Our target was a zinc-ribbon domain-containing protein from Bacillales: MTQTNDKLTCIKCGFEPEYESAEFCMNCGYELDSNYCTNDHCMSRNNGERIPLPSYACFCDGCGSESTYYLDGFISPSNVDRN

We began with this antibody Fv, its heavy (HC) and light (LC) chains each numbered sequentially: VH: DVQLQESGPSLVKPSQTLSLTCSVTGDSVENDFWSWIRKFPGNRLEYMGYVNDEGDTYYNPSLKSRISITRDTSKNQYYLDLNSVTTEDTATYYCANLSLTYWGQGTLVTVSA VL: DIVLTQSPATLSVTPGNSVSLSCRASQSVSSFLHWYQQKSHESPRLLIKYISRLESGIPSRFSGSGSGTDFTLSINSVETEDFGMYFCQQGMTLPITFGGGTKLEIK

Folding the sequences together gives this model.
Amino acid sequence: MTQTNDKLTCIKCGFEPEYESAEFCMNCGYELDSNYCTNDHCMSRNNGERIPLPSYACFCDGCGSESTYYLDGFISPSNVDRN
Amino acid sequence: DVQLQESGPSLVKPSQTLSLTCSVTGDSVENDFWSWIRKFPGNRLEYMGYVNDEGDTYYNPSLKSRISITRDTSKNQYYLDLNSVTTEDTATYYCANLSLTYWGQGTLVTVSA
Amino acid sequence: DIVLTQSPATLSVTPGNSVSLSCRASQSVSSFLHWYQQKSHESPRLLIKYISRLESGIPSRFSGSGSGTDFTLSINSVETEDFGMYFCQQGMTLPITFGGGTKLEIK
């Protein structure tokens, strides 16, 4: 019950930073960034701020729009090919 | 295809209200958020604000209480009113959707005595 | 407001050569960095969205790269129709802001 901090795992190499304040991946140099909903209407309804999504989310569960991680090609849908 | 067209006066006197219309075709004004953007002499672009799909608005704080954006769903149009203009409001005014993927042709408004 | 600083202000190039235009943000804009072209007497035209995603109908000689605060628009083998203004735009937070532009002109 004491693990309340969500550190950004590097989406490029999977390395977990030592600190929440880290701006760049210590392993590969890639800038650490959250996964966001790309829907501009959602940003508008959220007081002009982008809505963070779980790192695995290809699509926003509120509006169905693509996530930044999906658009950038870091993740793709899983289990879609199962019947 | 969505198309946007600005209309309104090209000359406005200081202290008056600048009023522009954007006519939307190819989509309903109820289906998106609709923006106004202006470009000053010298090529500086400023995002002015939008009206959303429920008629609520966002205004750039730089314009304070001078700006009003409204819409008329029966005419499929939305509007810009900018109060108390000065010569510093001389610019080309564009309508666009919120995502800035569709733009009107732009209309130059000159504020001059 | 997020400030976008474009450099150089003017870039002179001979057609056939390649160029890179810089856009630097005052804080991270994540992937919400887009590029527009504006020719004289025209409205802005979206070229690239989300850093590197080329809009439909835009020639493949255009490309975008970067992350967070540092972004580049590249034009491989500039053609005469490419001359004009180029703006970057951030959509990370309201108000939406634009860079000051880079003028691409014939050398």

Every structure and every shift in binding here came from prediction, and none from measurement.

The first mutant, HC S99N + LC L94Q, was predicted to be a hit comparable to its parent, the starting antibody. HC Ser99 had hydrogen-bonded to target Asp40, which asparagine only grazed. LC Leu94 had rested against target Met43 and Gly48, and glutamine kept just Gly48. Neither lost contact seemed essential, and the parent stayed.

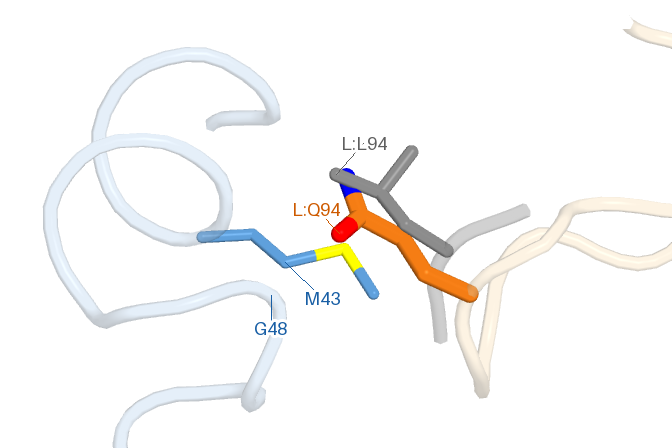
LC L94Q beside target Met43 and Gly48, with the old side chain gray, the new one orange and target residues blue. In every panel, a dashed line is a polar contact in that particular model; the discussion ignores those that don't recur across predictions.

As I read the prediction, HC D53E + LC F32T + LC G91K was a loss for binding, and it was dropped. HC Glu53 preserved a salt bridge to target Arg45, and LC Lys91 added one to target Asp40. But LC Phe32, in CDR-L1, had spanned target Tyr36, Thr38, Arg50 and Thr68, whereas threonine reached only Arg50. I suspect losing that broad ring outweighed the new charge pair.

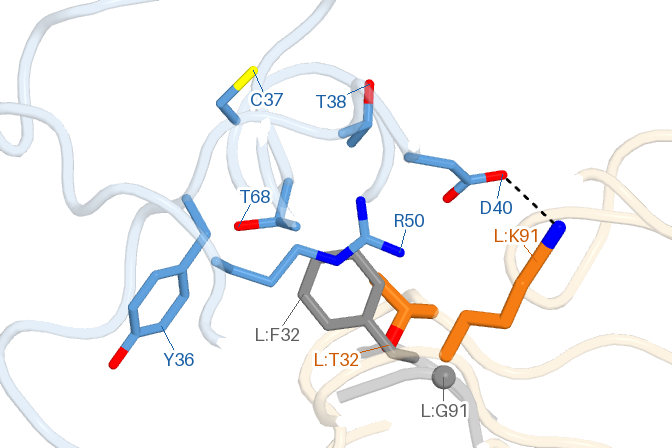
LC F32T + LC G91K with target Tyr36, Thr38, Asp40, Arg50 and Thr68.

Carrying LC S30R + LC L94W, the modelled complex appeared about as stable as the parent, which remained in place. LC Arg30 traded serine's hydrogen bond to target Asp33 for a salt bridge to target Glu31. LC Trp94, for all its bulk, touched target Gly48 and lost Met43. The gains and losses may have cancelled.

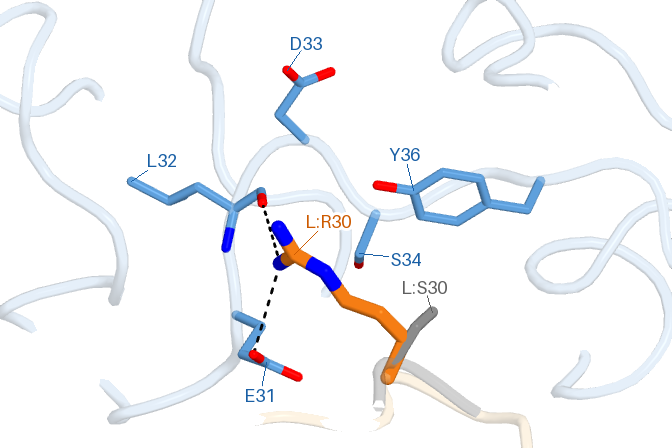
LC S30R with target Glu31, Asp33, Ser34 and Tyr36.

With HC D32Y + HC N52D + LC F32Q, predicted binding deteriorated sharply, and the mutant was discarded. It could not be placed reliably on the target, so I can offer only the old contacts. HC Asp32 had hydrogen-bonded to target His41, HC Asn52 had no regular partner, and LC Phe32 had supplied that broad aromatic packing.

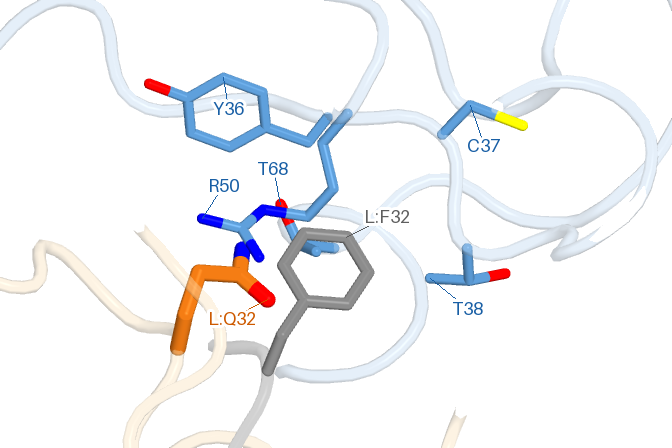
LC F32Q with target Tyr36, Thr38, Arg50 and Thr68.

In the presence of LC Y50L + LC L94H, computed binding appeared enhanced, and this became the parent. In CDR-L2, LC Leu50 kept target Thr38 but gave up Leu71. In CDR-L3, LC His94 retained target Met43 and Gly48, reached Ser44, and made a backbone hydrogen bond with Gly48. Histidine may have fitted there better than glutamine or tryptophan, though the two mutations were never separated.

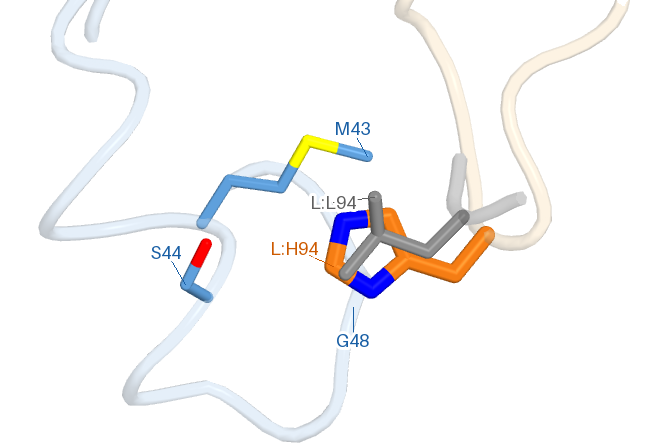
LC L94H with target Met43, Ser44 and Gly48.

Our calculations indicated that HC L98F + LC S28N + LC F32T + LC R53I strongly disfavored complex formation, so it went no further. No trustworthy arrangement emerged. In the parent, HC Leu98 had lain against target Asp40 and His41, while LC Ser28 and LC Arg53 hydrogen-bonded to target Glu31 and the Leu71 backbone, respectively. Any of these could have mattered, but notice that LC Phe32 had gone again.

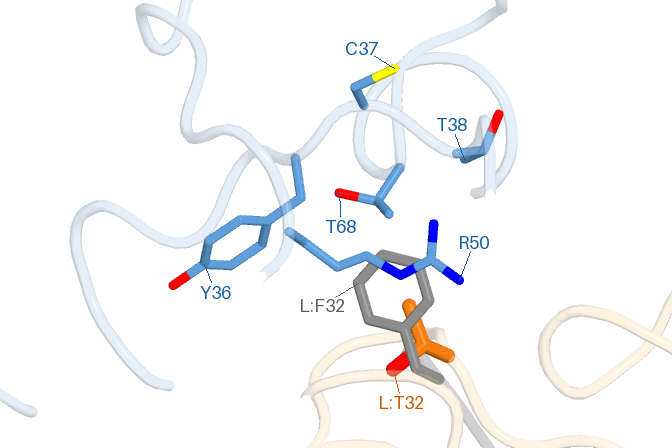
LC F32T with target Tyr36, Thr38, Arg50 and Thr68.

The mutant with LC S31K + LC R53K + LC L54S + LC M92F was a stronger predicted hit and took over as parent. LC Lys31 turned a hydrogen bond to target Asp72 into a salt bridge. LC Phe92 met target Tyr36 and Arg50, as methionine had, but offered those flat side chains a ring. LC Lys53 still held target Leu71, and LC position 54 had no consistent contact either way. Charge pairing and aromatic packing were both plausible contributors.

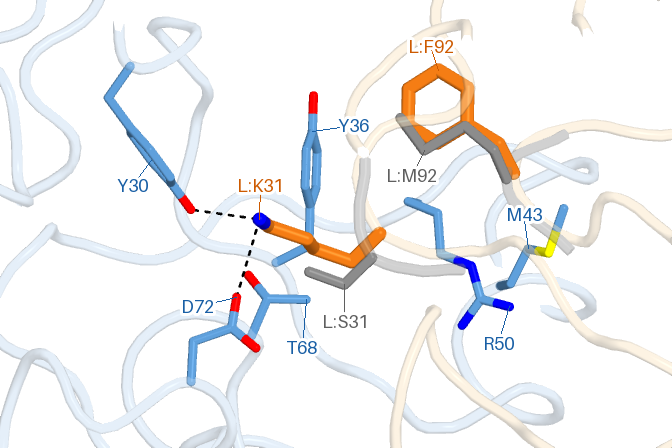
LC M92F + LC S31K with target Tyr36, Arg50, Thr68 and Asp72.

The way I see it, HC Y50L + LC G91Q was a non-event for predicted binding, and the parent stood. Leucine lost the hydrogen bond and most of the packing between HC Tyr50 and target Ser44. LC Gln91 kept its backbone bond to target Arg50 and gained contact with target Asp40, perhaps in compensation.

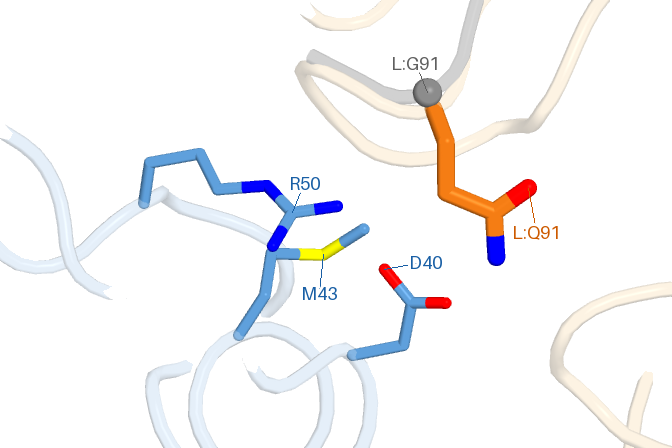
LC G91Q with target Asp40, Met43 and Arg50.

Carrying HC F33E + LC F32M + LC F92M, the modelled complex appeared less stable than the parent and was set aside. In CDR-H1, HC Phe33 had covered target His41, Ser44 and Arg45; glutamate held only His41, with a hydrogen bond. LC Met32 lost target Thr38, while LC Met92 kept its partners. Elsewhere the HC gained a salt bridge to target Arg45 but lost hydrogen bonds to Asp40 and His41. New polar contacts apparently could not replace the rings.

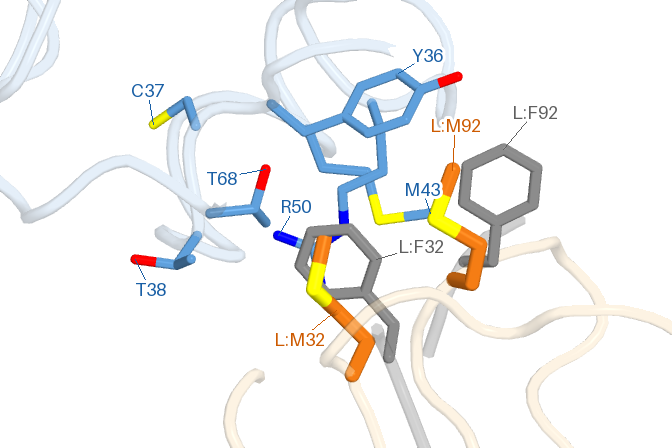
LC F32M + LC F92M with target Tyr36, Thr38, Arg50 and Thr68.

With LC G91S + LC F92M + LC H94A, predicted binding held roughly steady, leaving the parent unchanged. LC Ser91 added a hydrogen bond to target Arg50, and LC Met92 packed where phenylalanine had. LC Ala94 lost target Met43 and Ser44 but kept the backbone bond to Gly48. So neither LC Phe92 nor LC His94 looked indispensable, at least alongside that serine.

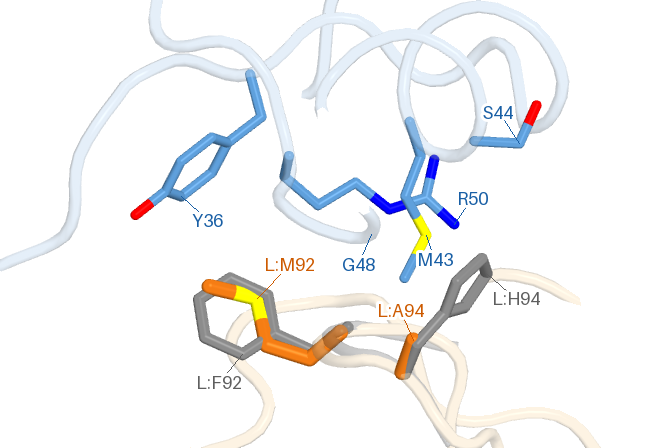
LC F92M + LC H94A with target Tyr36, Met43, Ser44, Gly48 and Arg50.

In the presence of LC K31S + LC K53R + LC F92M + LC H94L, computed binding appeared diminished, and these reversions to starting residues were not kept. LC Ser31 reduced the salt bridge with target Asp72 to a hydrogen bond. LC Arg53 and LC Leu94 lost bonds to the target backbone at Leu71 and Gly48, respectively. LC Met92 kept its contacts, so I lean toward the polar losses as the explanation.

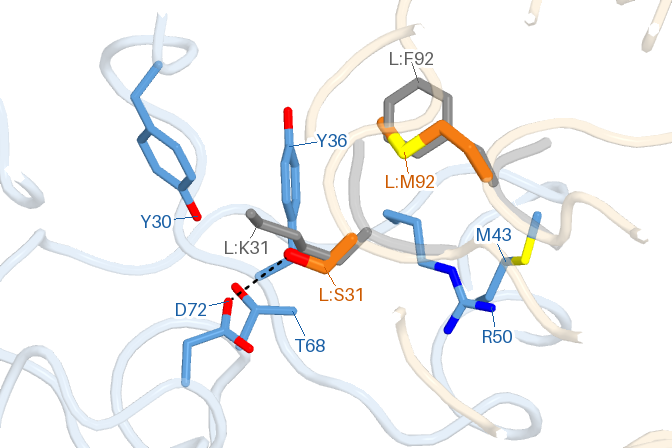
LC F92M + LC K31S with target Tyr36, Arg50, Thr68 and Asp72.

By our calculations, HC F33W + LC S30I + LC F92Q heavily disfavored complex formation, and the parent stayed. HC Trp33 touched the same target residues as phenylalanine, so its contacts explained little. LC Ile30 lost the hydrogen bond to target Asp33, while LC Gln92 left target Tyr36 and merely brushed Arg50. Since methionine and phenylalanine both packed there, LC position 92 probably needed a hydrophobic side chain.

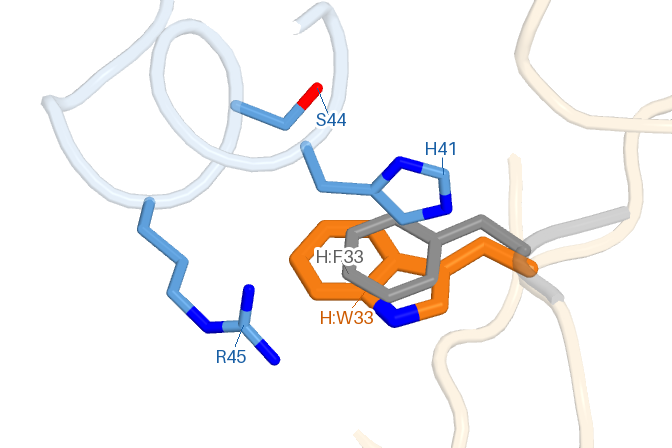
HC F33W with target His41, Ser44 and Arg45.

The mutant with HC F33Q + HC D53G + HC L98G was a weaker predicted hit than the parent and was dropped. HC Gln33 retained only target His41, HC Gly53 lost the salt bridge to target Arg45, and HC Gly98 gave up nearly all of leucine's packing on target Asp40 and His41. Together, they probably left this helical patch too thinly covered.

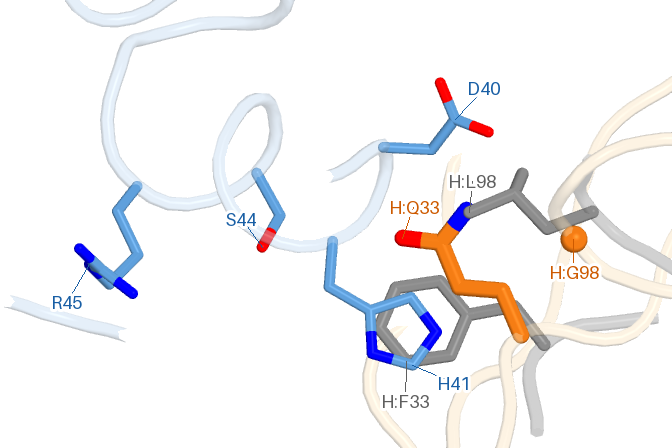
HC F33Q + HC L98G with target Asp40, His41, Ser44 and Arg45.

As I see it, HC F33Y + HC S99D + LC S28R was a gain for predicted binding, and it became the parent. LC Arg28 formed a salt bridge with target Glu31, which serine had scarcely reached in the outgoing parent, and LC Lys53 gained one with target Asp72. Meanwhile HC Tyr33 kept target His41 and Ser44 but lost Arg45, and HC Asp99 lost the hydrogen bond to target Asp40. The HC contacts did not explain the gain; the salt bridges might.

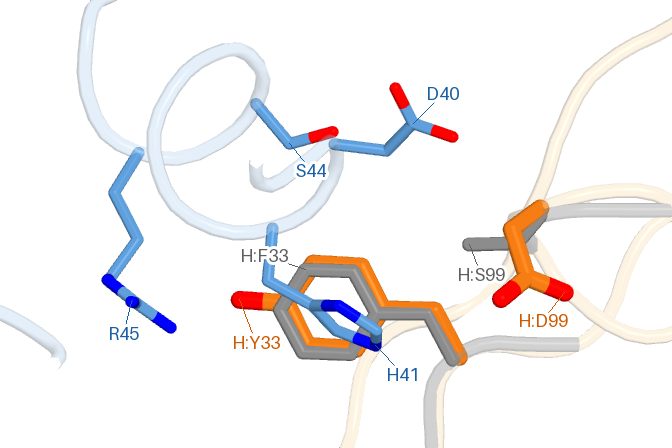
HC F33Y + HC S99D with target Asp40, His41, Ser44 and Arg45.

Carrying HC D32L + LC R28L + LC T93A, the modelled complex appeared far less stable than the parent and was rejected. HC Leu32 lost the hydrogen bond to target His41. LC Leu28 exchanged the salt bridge with target Glu31 for contact with target Glu23, a poor partner for a hydrocarbon. LC position 93 remained marginal, and HC Tyr50 lost its bond to target Ser44. Those polar losses probably added up.

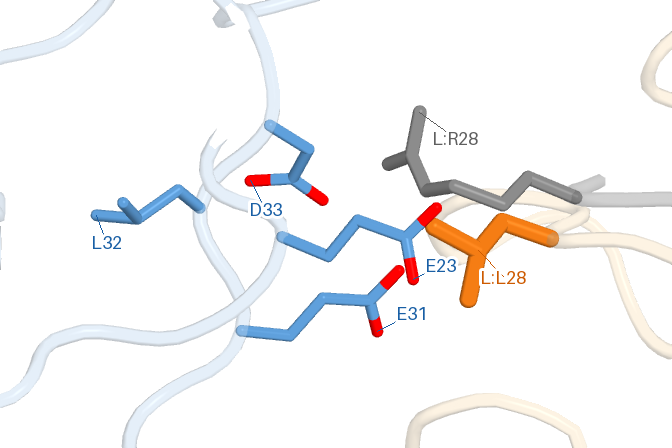
LC R28L with target Glu23, Glu31 and Asp33.

With HC Y33F + HC D99T + LC R28S + LC F92M, predicted binding deteriorated, so the parent remained. HC Phe33 and HC Asp53 regained target Arg45, HC Thr99 settled against target Asp40, and LC Met92 kept its partners. However, the salt bridges from LC positions 28 and 53 to target Glu31 and Asp72 disappeared, as did HC Tyr50's bond to target Ser44. Engaging those acids may have mattered more than engaging Arg45.

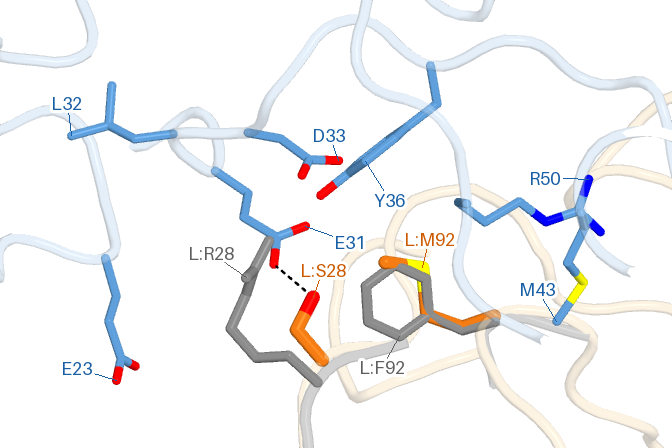
LC F92M + LC R28S with target Glu31, Tyr36 and Arg50.

The best design therefore carried HC F33Y + S99D and LC S28R + S31K + Y50L + R53K + L54S + M92F + L94H. It had a confidently modelled interface and was predicted to bind far better than the starting antibody.

Here is its sequence: VH: DVQLQESGPSLVKPSQTLSLTCSVTGDSVENDYWSWIRKFPGNRLEYMGYVNDEGDTYYNPSLKSRISITRDTSKNQYYLDLNSVTTEDTATYYCANLDLTYWGQGTLVTVSA VL: DIVLTQSPATLSVTPGNSVSLSCRASQRVSKFLHWYQQKSHESPRLLIKLISKSESGIPSRFSGSGSGTDFTLSINSVETEDFGMYFCQQGFTHPITFGGGTKLEIK

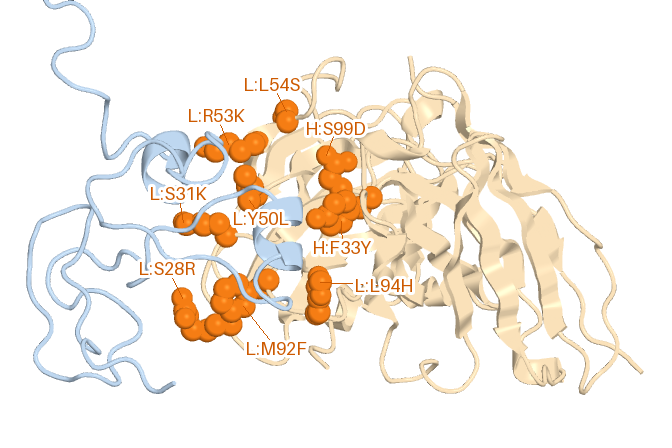
The whole final complex, with the target pale blue, the binder pale orange and side chains that differ from the start as orange spheres.

So what did this target want? Mutations always came in groups, so these are inferences. The predictions favored positive side chains at LC 28, 31 and 53, facing target Glu31 and Asp72. Over target Tyr36 and Arg50, they favored phenylalanine at LC 32 and a hydrophobic residue at LC 92. Around target His41, they favored hydrogen-bonding aspartate at HC 32, phenylalanine or tyrosine at HC 33, and leucine at HC 98. LC 91 and 94 were more forgiving, perhaps because their backbones could bond to target Arg50 and Gly48.

As for what to avoid, every mutant that replaced LC Phe32 was predicted to bind worse. So were combinations that put polar side chains at LC 92, removed the ring at HC 33, or stripped away the charged partners of target Glu31, His41 and Asp72.